Swapping side chains on a nanobody against a Kitasatospora immunity protein

The target is a contact-dependent growth inhibition system immunity protein from Kitasatospora herbaricolor: MMEYLAASYFHQDYRLESDSPIGNLGRFLENEGAAAGQELLSEIQVILSCDMSESEIREIWIETYRSAYNPGVDGITNRKWMECMAAFLASHLDGL

The starting binder is a nanobody, numbered sequentially along its chain: QVQLVESGGGLVQAGDSLRLSCAASGRISNHYFMAWFRQAPGKEREFVAAILWKGGLTYYADSVRGRFTISKDNAKNTVNLRMNSLKSEDTAIYYCAAFPVELFIYVDNIENYAYWGQGTQVTVSS

A model of the two together, with the target as the first chain:
Amino acid sequence: MMEYLAASYFHQDYRLESDSPIGNLGRFLENEGAAAGQELLSEIQVILSCDMSESEIREIWIETYRSAYNPGVDGITNRKWMECMAAFLASHLDGL
Amino acid sequence: QVQLVESGGGLVQAGDSLRLSCAASGRISNHYFMAWFRQAPGKEREFVAAILWKGGLTYYADSVRGRFTISKDNAKNTVNLRMNSLKSEDTAIYYCAAFPVELFIYVDNIENYAYWGQGTQVTVSS
């Protein structure tokens, strides 16, 4: 699911679609629905529970999934970005 | 409007524990973080800990991880900060804050977008 998020919502023109990166995640949840959001949240939680370095998380988000959004432009780490996404999804997903 | 009131600050010795409490007047949205920030003399206000009101996910600054614990009490509409193994570096005014989850990405620049309490002083002497 995270590869699809990166390709479809964090492509090279992602800034034209929302005022913030969390706004793009909000559009993903609106368009793809709660089941997709829960799958994404589960994938993020696996990443956050692993003993990964910042550079390993950066490699996943930037190199492996080819996201055009670099969290460094907002002064945050890729780990922090994963945490921000997890918090947003957890607050907006009900126990369906 | 949400109003926030901190309590439990004081003077303690290095190695001691202290518990801060923050009472909220009014309902806290499920899409909000409740958080603690601190400001040491001559420094900028910095993030300490946050708890997501829905579900209770917690986040900590690296400087306090393993020593501080944030918790909430839904019935009392309060957020608590248990501070263990206090150091002189923990000396600061501690502020309770509330902000929407969407603004967590900007937590280091949240000042104009959050509701703030008045602050409570914590002083750790060696």

Every structure and binding outcome here is a computer prediction, and none has been measured.

Problem: The starting nanobody is the first template, the running best on which each mutant is built. How does it fare with L52M in CDR2 and Y106V in CDR3?

Solution: The mutant scores far below the template and is dropped. Binder L52 rests against target A87 and S91, while binder Y106 only grazes target S20, P21 and D74. The mutant cannot be placed reliably, so its contacts are unknown, and either swap could be responsible.

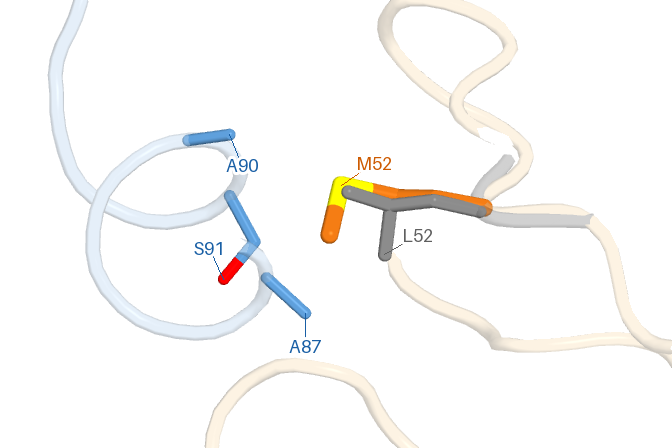
L52M overlaid on the template's pose, with the old side chain gray, the new one orange, and target A87, A90 and S91 blue. Throughout, dashed lines are the polar contacts of just the one model drawn; a bond that most other predictions lack is treated as absent in the text.

Problem: What follows from N30L in CDR1 with E102I in CDR3?

Solution: This pair ranks much lower. Binder N30 merely brushes target S91, but E102 lies against target I22 and F88 and hydrogen-bonds to H92. Isoleucine's shorter, branched shape may fit there poorly, though neither swap is tested alone.

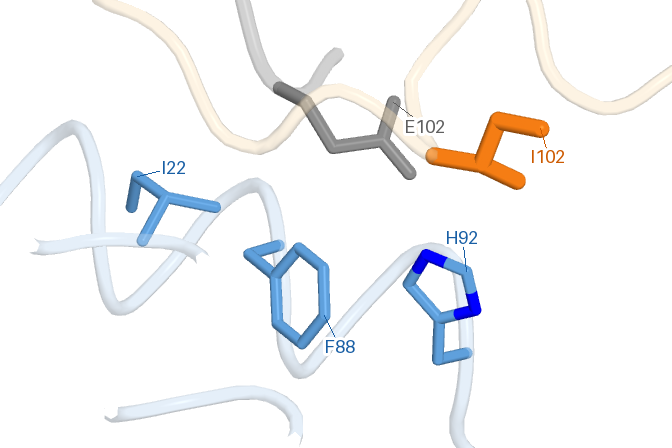
E102I overlaid near target I22, F88 and H92.

Problem: What does the binder swap Y59R do by itself?

Solution: It is expected to reduce affinity sharply. This CDR2 tyrosine lies on the target helix at E83 and A87. Arginine could in principle pair with E83, yet no dependable complex emerges, suggesting that a charge cannot stand in for the tyrosine ring.

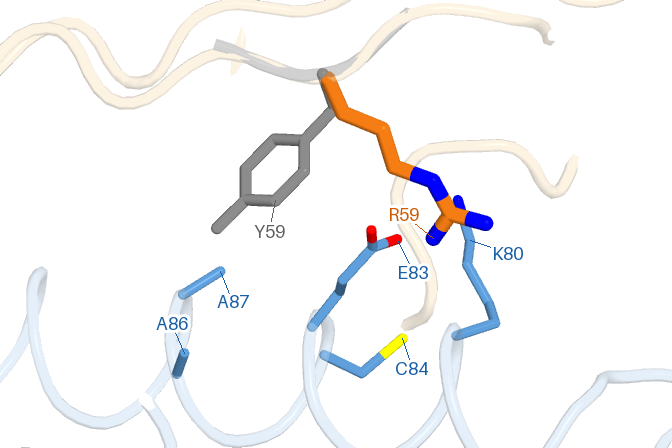
Y59R superimposed beside target K80, E83, C84, A86 and A87.

Problem: Where does L52G with Y113D in CDR3 rank?

Solution: It ranks far worse. Glycine removes the side chain covering target A87 and S91, whereas binder Y113 has no lasting contact with the target. Losing the leucine is therefore the likelier cause.

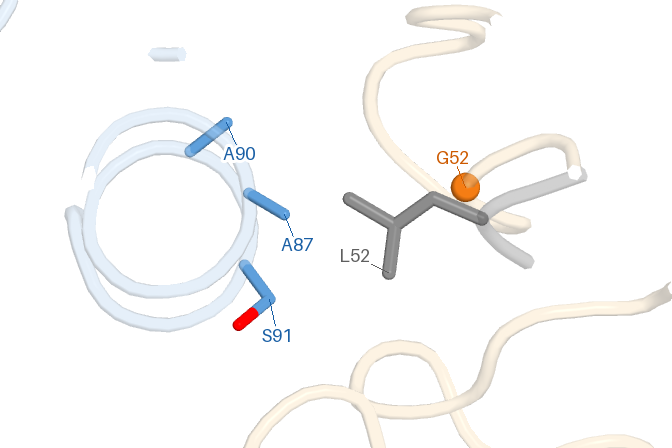
L52G with target A87, A90 and S91.

Problem: How does I105M in CDR3 compare with the template?

Solution: I105M scores above it and becomes the new template. Binder I105 sits among target P21, I76, W81 and C84, a largely hydrophobic patch. Methionine keeps those neighbours and also reaches target D74, so its longer, flexible chain probably fits the patch better. The gain comes even though binder E102 loses its hydrogen bond to target H92.

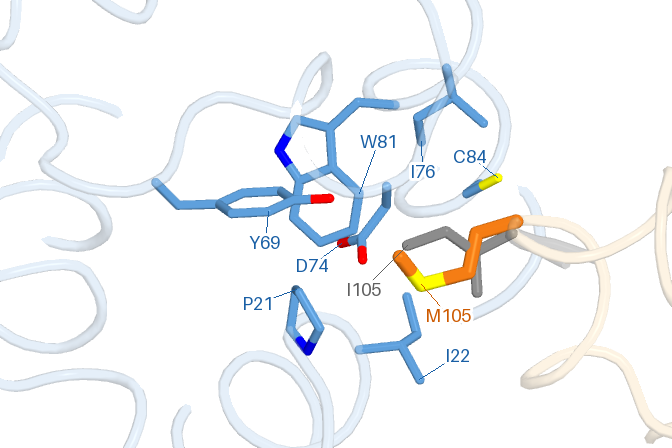
I105M among target P21, D74, I76, W81 and C84.

Problem: What happens with E102D and M105P together?

Solution: The pair is predicted to be very harmful, so the template stays. Aspartate shortens the side chain lying on target I22 and F88. Proline constrains the backbone and lacks methionine's reach toward target W81. Either could unsettle CDR3.

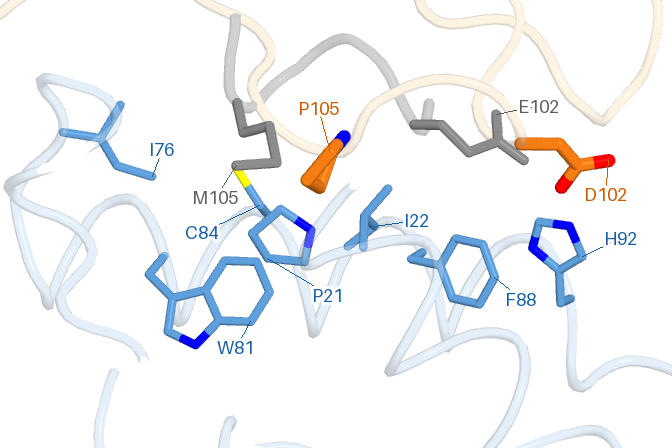
E102D and M105P overlaid near target I22, W81, C84 and F88.

Problem: How does the binder respond to L103E in CDR3?

Solution: It ranks much lower. L103 has no consistent target partner, so the contacts do not explain this. The leucine may support the loop's shape, or a charge may be unwelcome so near the interface.

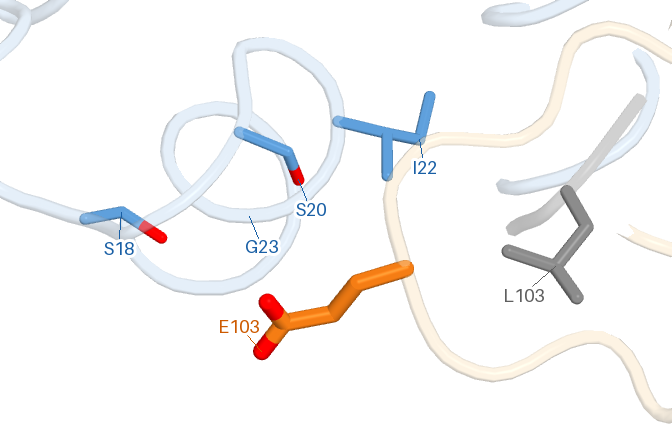
L103E superimposed near target S18, S20, I22 and G23.

Problem: What is the effect of M105W?

Solution: Tryptophan scores far below methionine and gives no trustworthy bound structure. The space among target P21, I76, W81 and C84 accepts isoleucine and methionine, so a rigid double ring is probably too bulky.

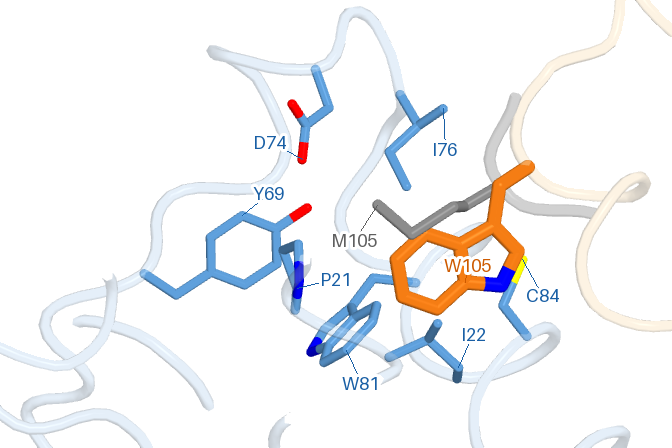
M105W among target P21, I76, W81 and C84.

Problem: How do F33M in CDR1 and Y106S fare together?

Solution: They are expected to reduce affinity greatly. Binder F33 covers target A87, and binder Y106 skims target S20 and P21. Both aromatic rings go at once, so their contributions cannot be separated.

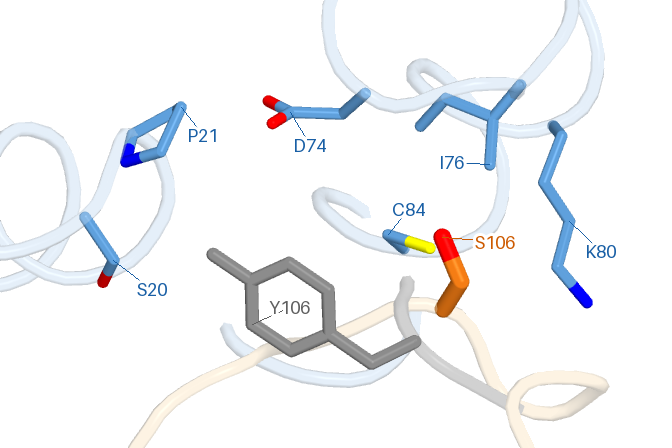
Y106S overlaid near target S20, P21 and D74.

Problem: What about Y59V with V101L in CDR3?

Solution: This mutant ranks far worse. Valine at 59 offers less surface to target E83 and A87, while leucine adds bulk where binder V101 meets target A87 and F88. A gap, crowding or both may be at work.

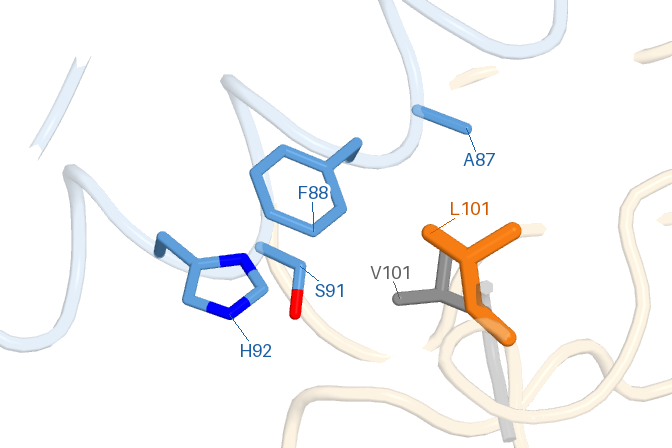
V101L with target A87, F88, S91 and H92.

Problem: Where do Y59D and Y106W leave the binder?

Solution: It scores far below the template. Aspartate would put a negative charge near target E83, and tryptophan enlarges a residue at the interface's edge. Repulsion is plausible, but there is no reliable structure to check it against.

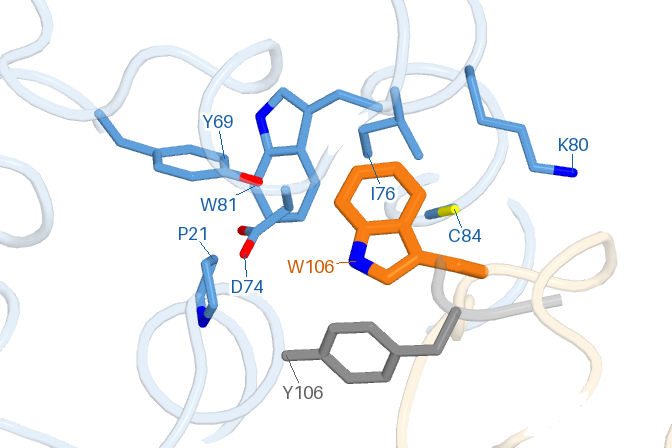
Y106W superimposed near target P21, D74, I76 and K80.

Problem: What comes of combining F33Y and Y59F?

Solution: The combination is predicted to be strongly harmful. It merely adds a hydroxyl to one binder ring and removes one from another, but both rings touch target A87. The fit around that alanine appears exacting, though which swap matters is unresolved.

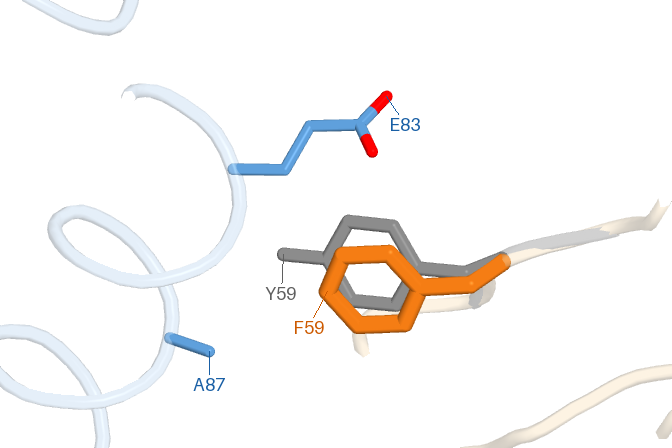
Y59F overlaid beside target E83 and A87.

Problem: How does F33W rank alone?

Solution: It ranks much lower. Tryptophan keeps the position aromatic but needs more room than phenylalanine does against target A87, so it may crowd the helix or neighbouring binder residues.

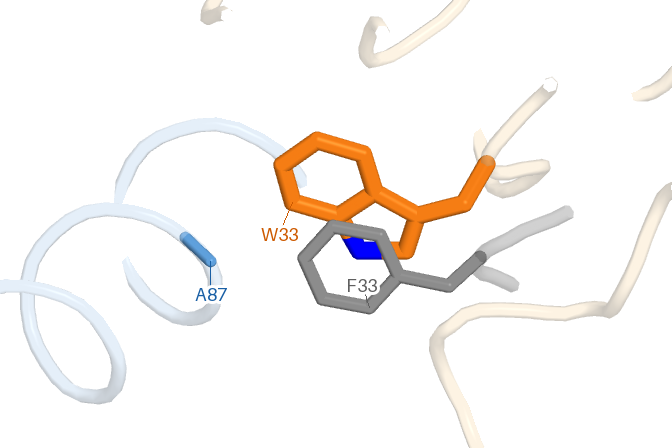
F33W with target A87.

Problem: What does F104S in CDR3 do?

Solution: It is expected to reduce affinity severely. Binder F104 leans on target K80 and C84, where the lysine's carbon chain and the cysteine offer nonpolar surface. A small, polar serine probably leaves that surface uncovered.

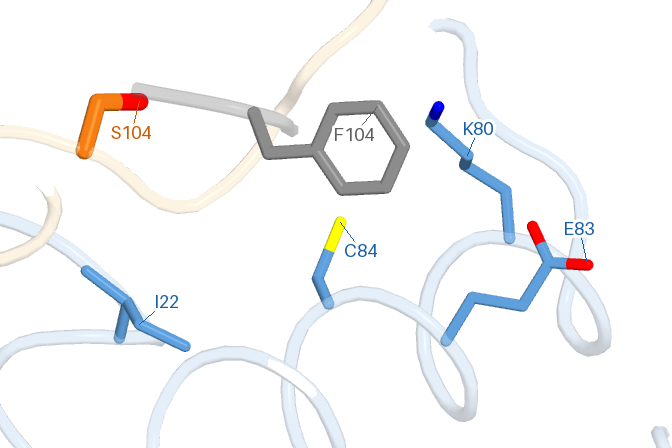
F104S superimposed near target I22, K80, E83 and C84.

Problem: How does F33Y do when paired with M105T?

Solution: The mutant ranks far worse. Threonine is short and polar for the patch around target I76 and W81, and tyrosine again adds a hydroxyl to the ring on target A87. Both mutants containing F33Y fare badly, but neither isolates it.

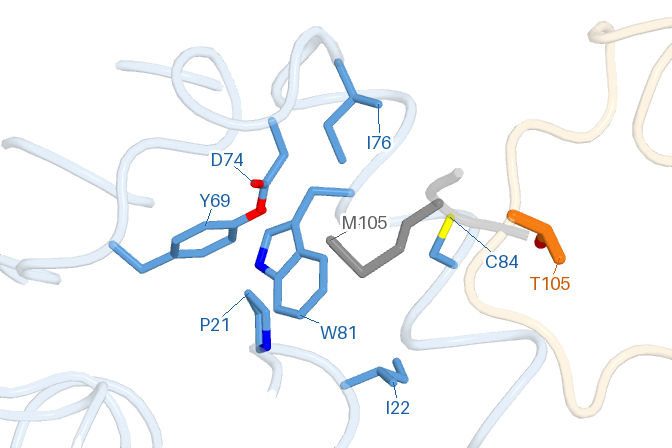
M105T among target P21, I76, W81 and C84.

Problem: What is predicted for L52K?

Solution: It scores far below the template. Binder L52 covers target A87, A90 and S91, small uncharged residues on one face of the helix. Lysine would likely bury a charge there with nothing to balance it.

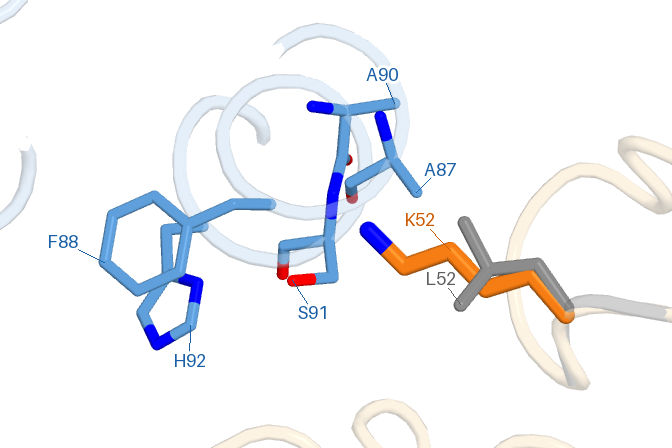
L52K overlaid near target A87, A90 and S91.

Problem: Where does N30D with Y113E rank?

Solution: It ranks higher and becomes the template. Binder D30 brushes target S91 just as asparagine does, and E113, like the tyrosine, has no persistent target contact. The contacts do not explain the gain, and neither swap can take the credit alone.

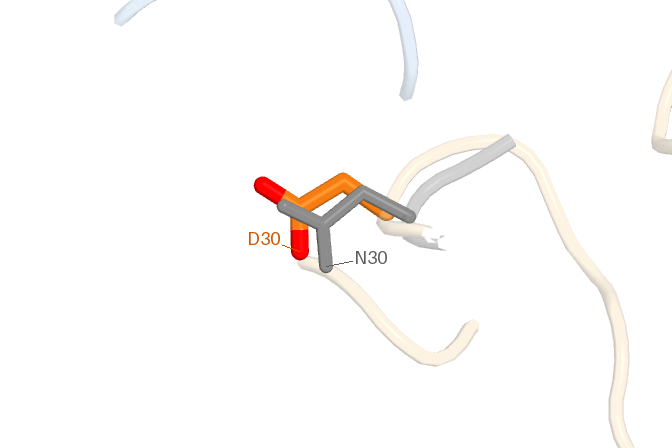
N30D, with no target residue close enough to be drawn.

The best design carries N30D, I105M and Y113E, and ranks far better than the start, with moderate confidence in its predicted interface: QVQLVESGGGLVQAGDSLRLSCAASGRISDHYFMAWFRQAPGKEREFVAAILWKGGLTYYADSVRGRFTISKDNAKNTVNLRMNSLKSEDTAIYYCAAFPVELFMYVDNIENEAYWGQGTQVTVSS

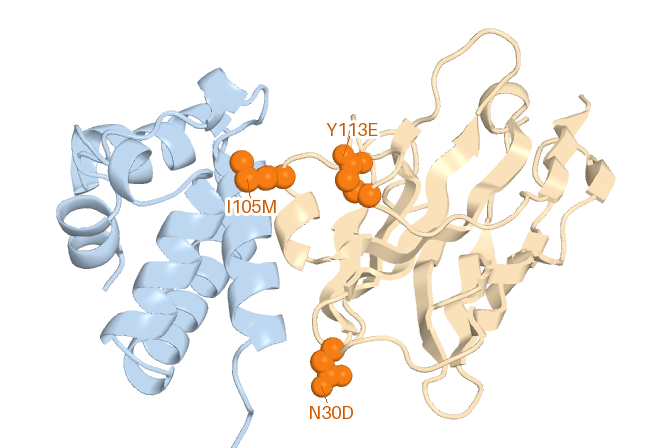
The final complex, with the target pale blue, the binder pale orange, and side chains that differ from the start as orange spheres.

The predictions favor a binder that covers the target helix from K80 to H92 with closely fitted, mostly nonpolar side chains. Binder F33, L52, Y59 and V101 surround target A87, and the ring of binder F104 covers target K80, E83 and C84. At binder position 105, flexible methionine does best of the residues tried in the patch around target P21, I76 and W81.

Polar residues complete the modelled interface. Binder E102 lies on target I22 and F88. Binder H31 and K54 hydrogen-bond to the backbone of target S91 and L93 respectively, and K54 forms a salt bridge with target D94, though neither H31 nor K54 is tested by a swap.

The predictions also favor keeping binder L103 and adding the acidic pair at 30 and 113, outside the core. They disfavor tryptophan at 33 or 105, a positive charge at 52 or 59, glutamate at 103, and a small polar residue at 104.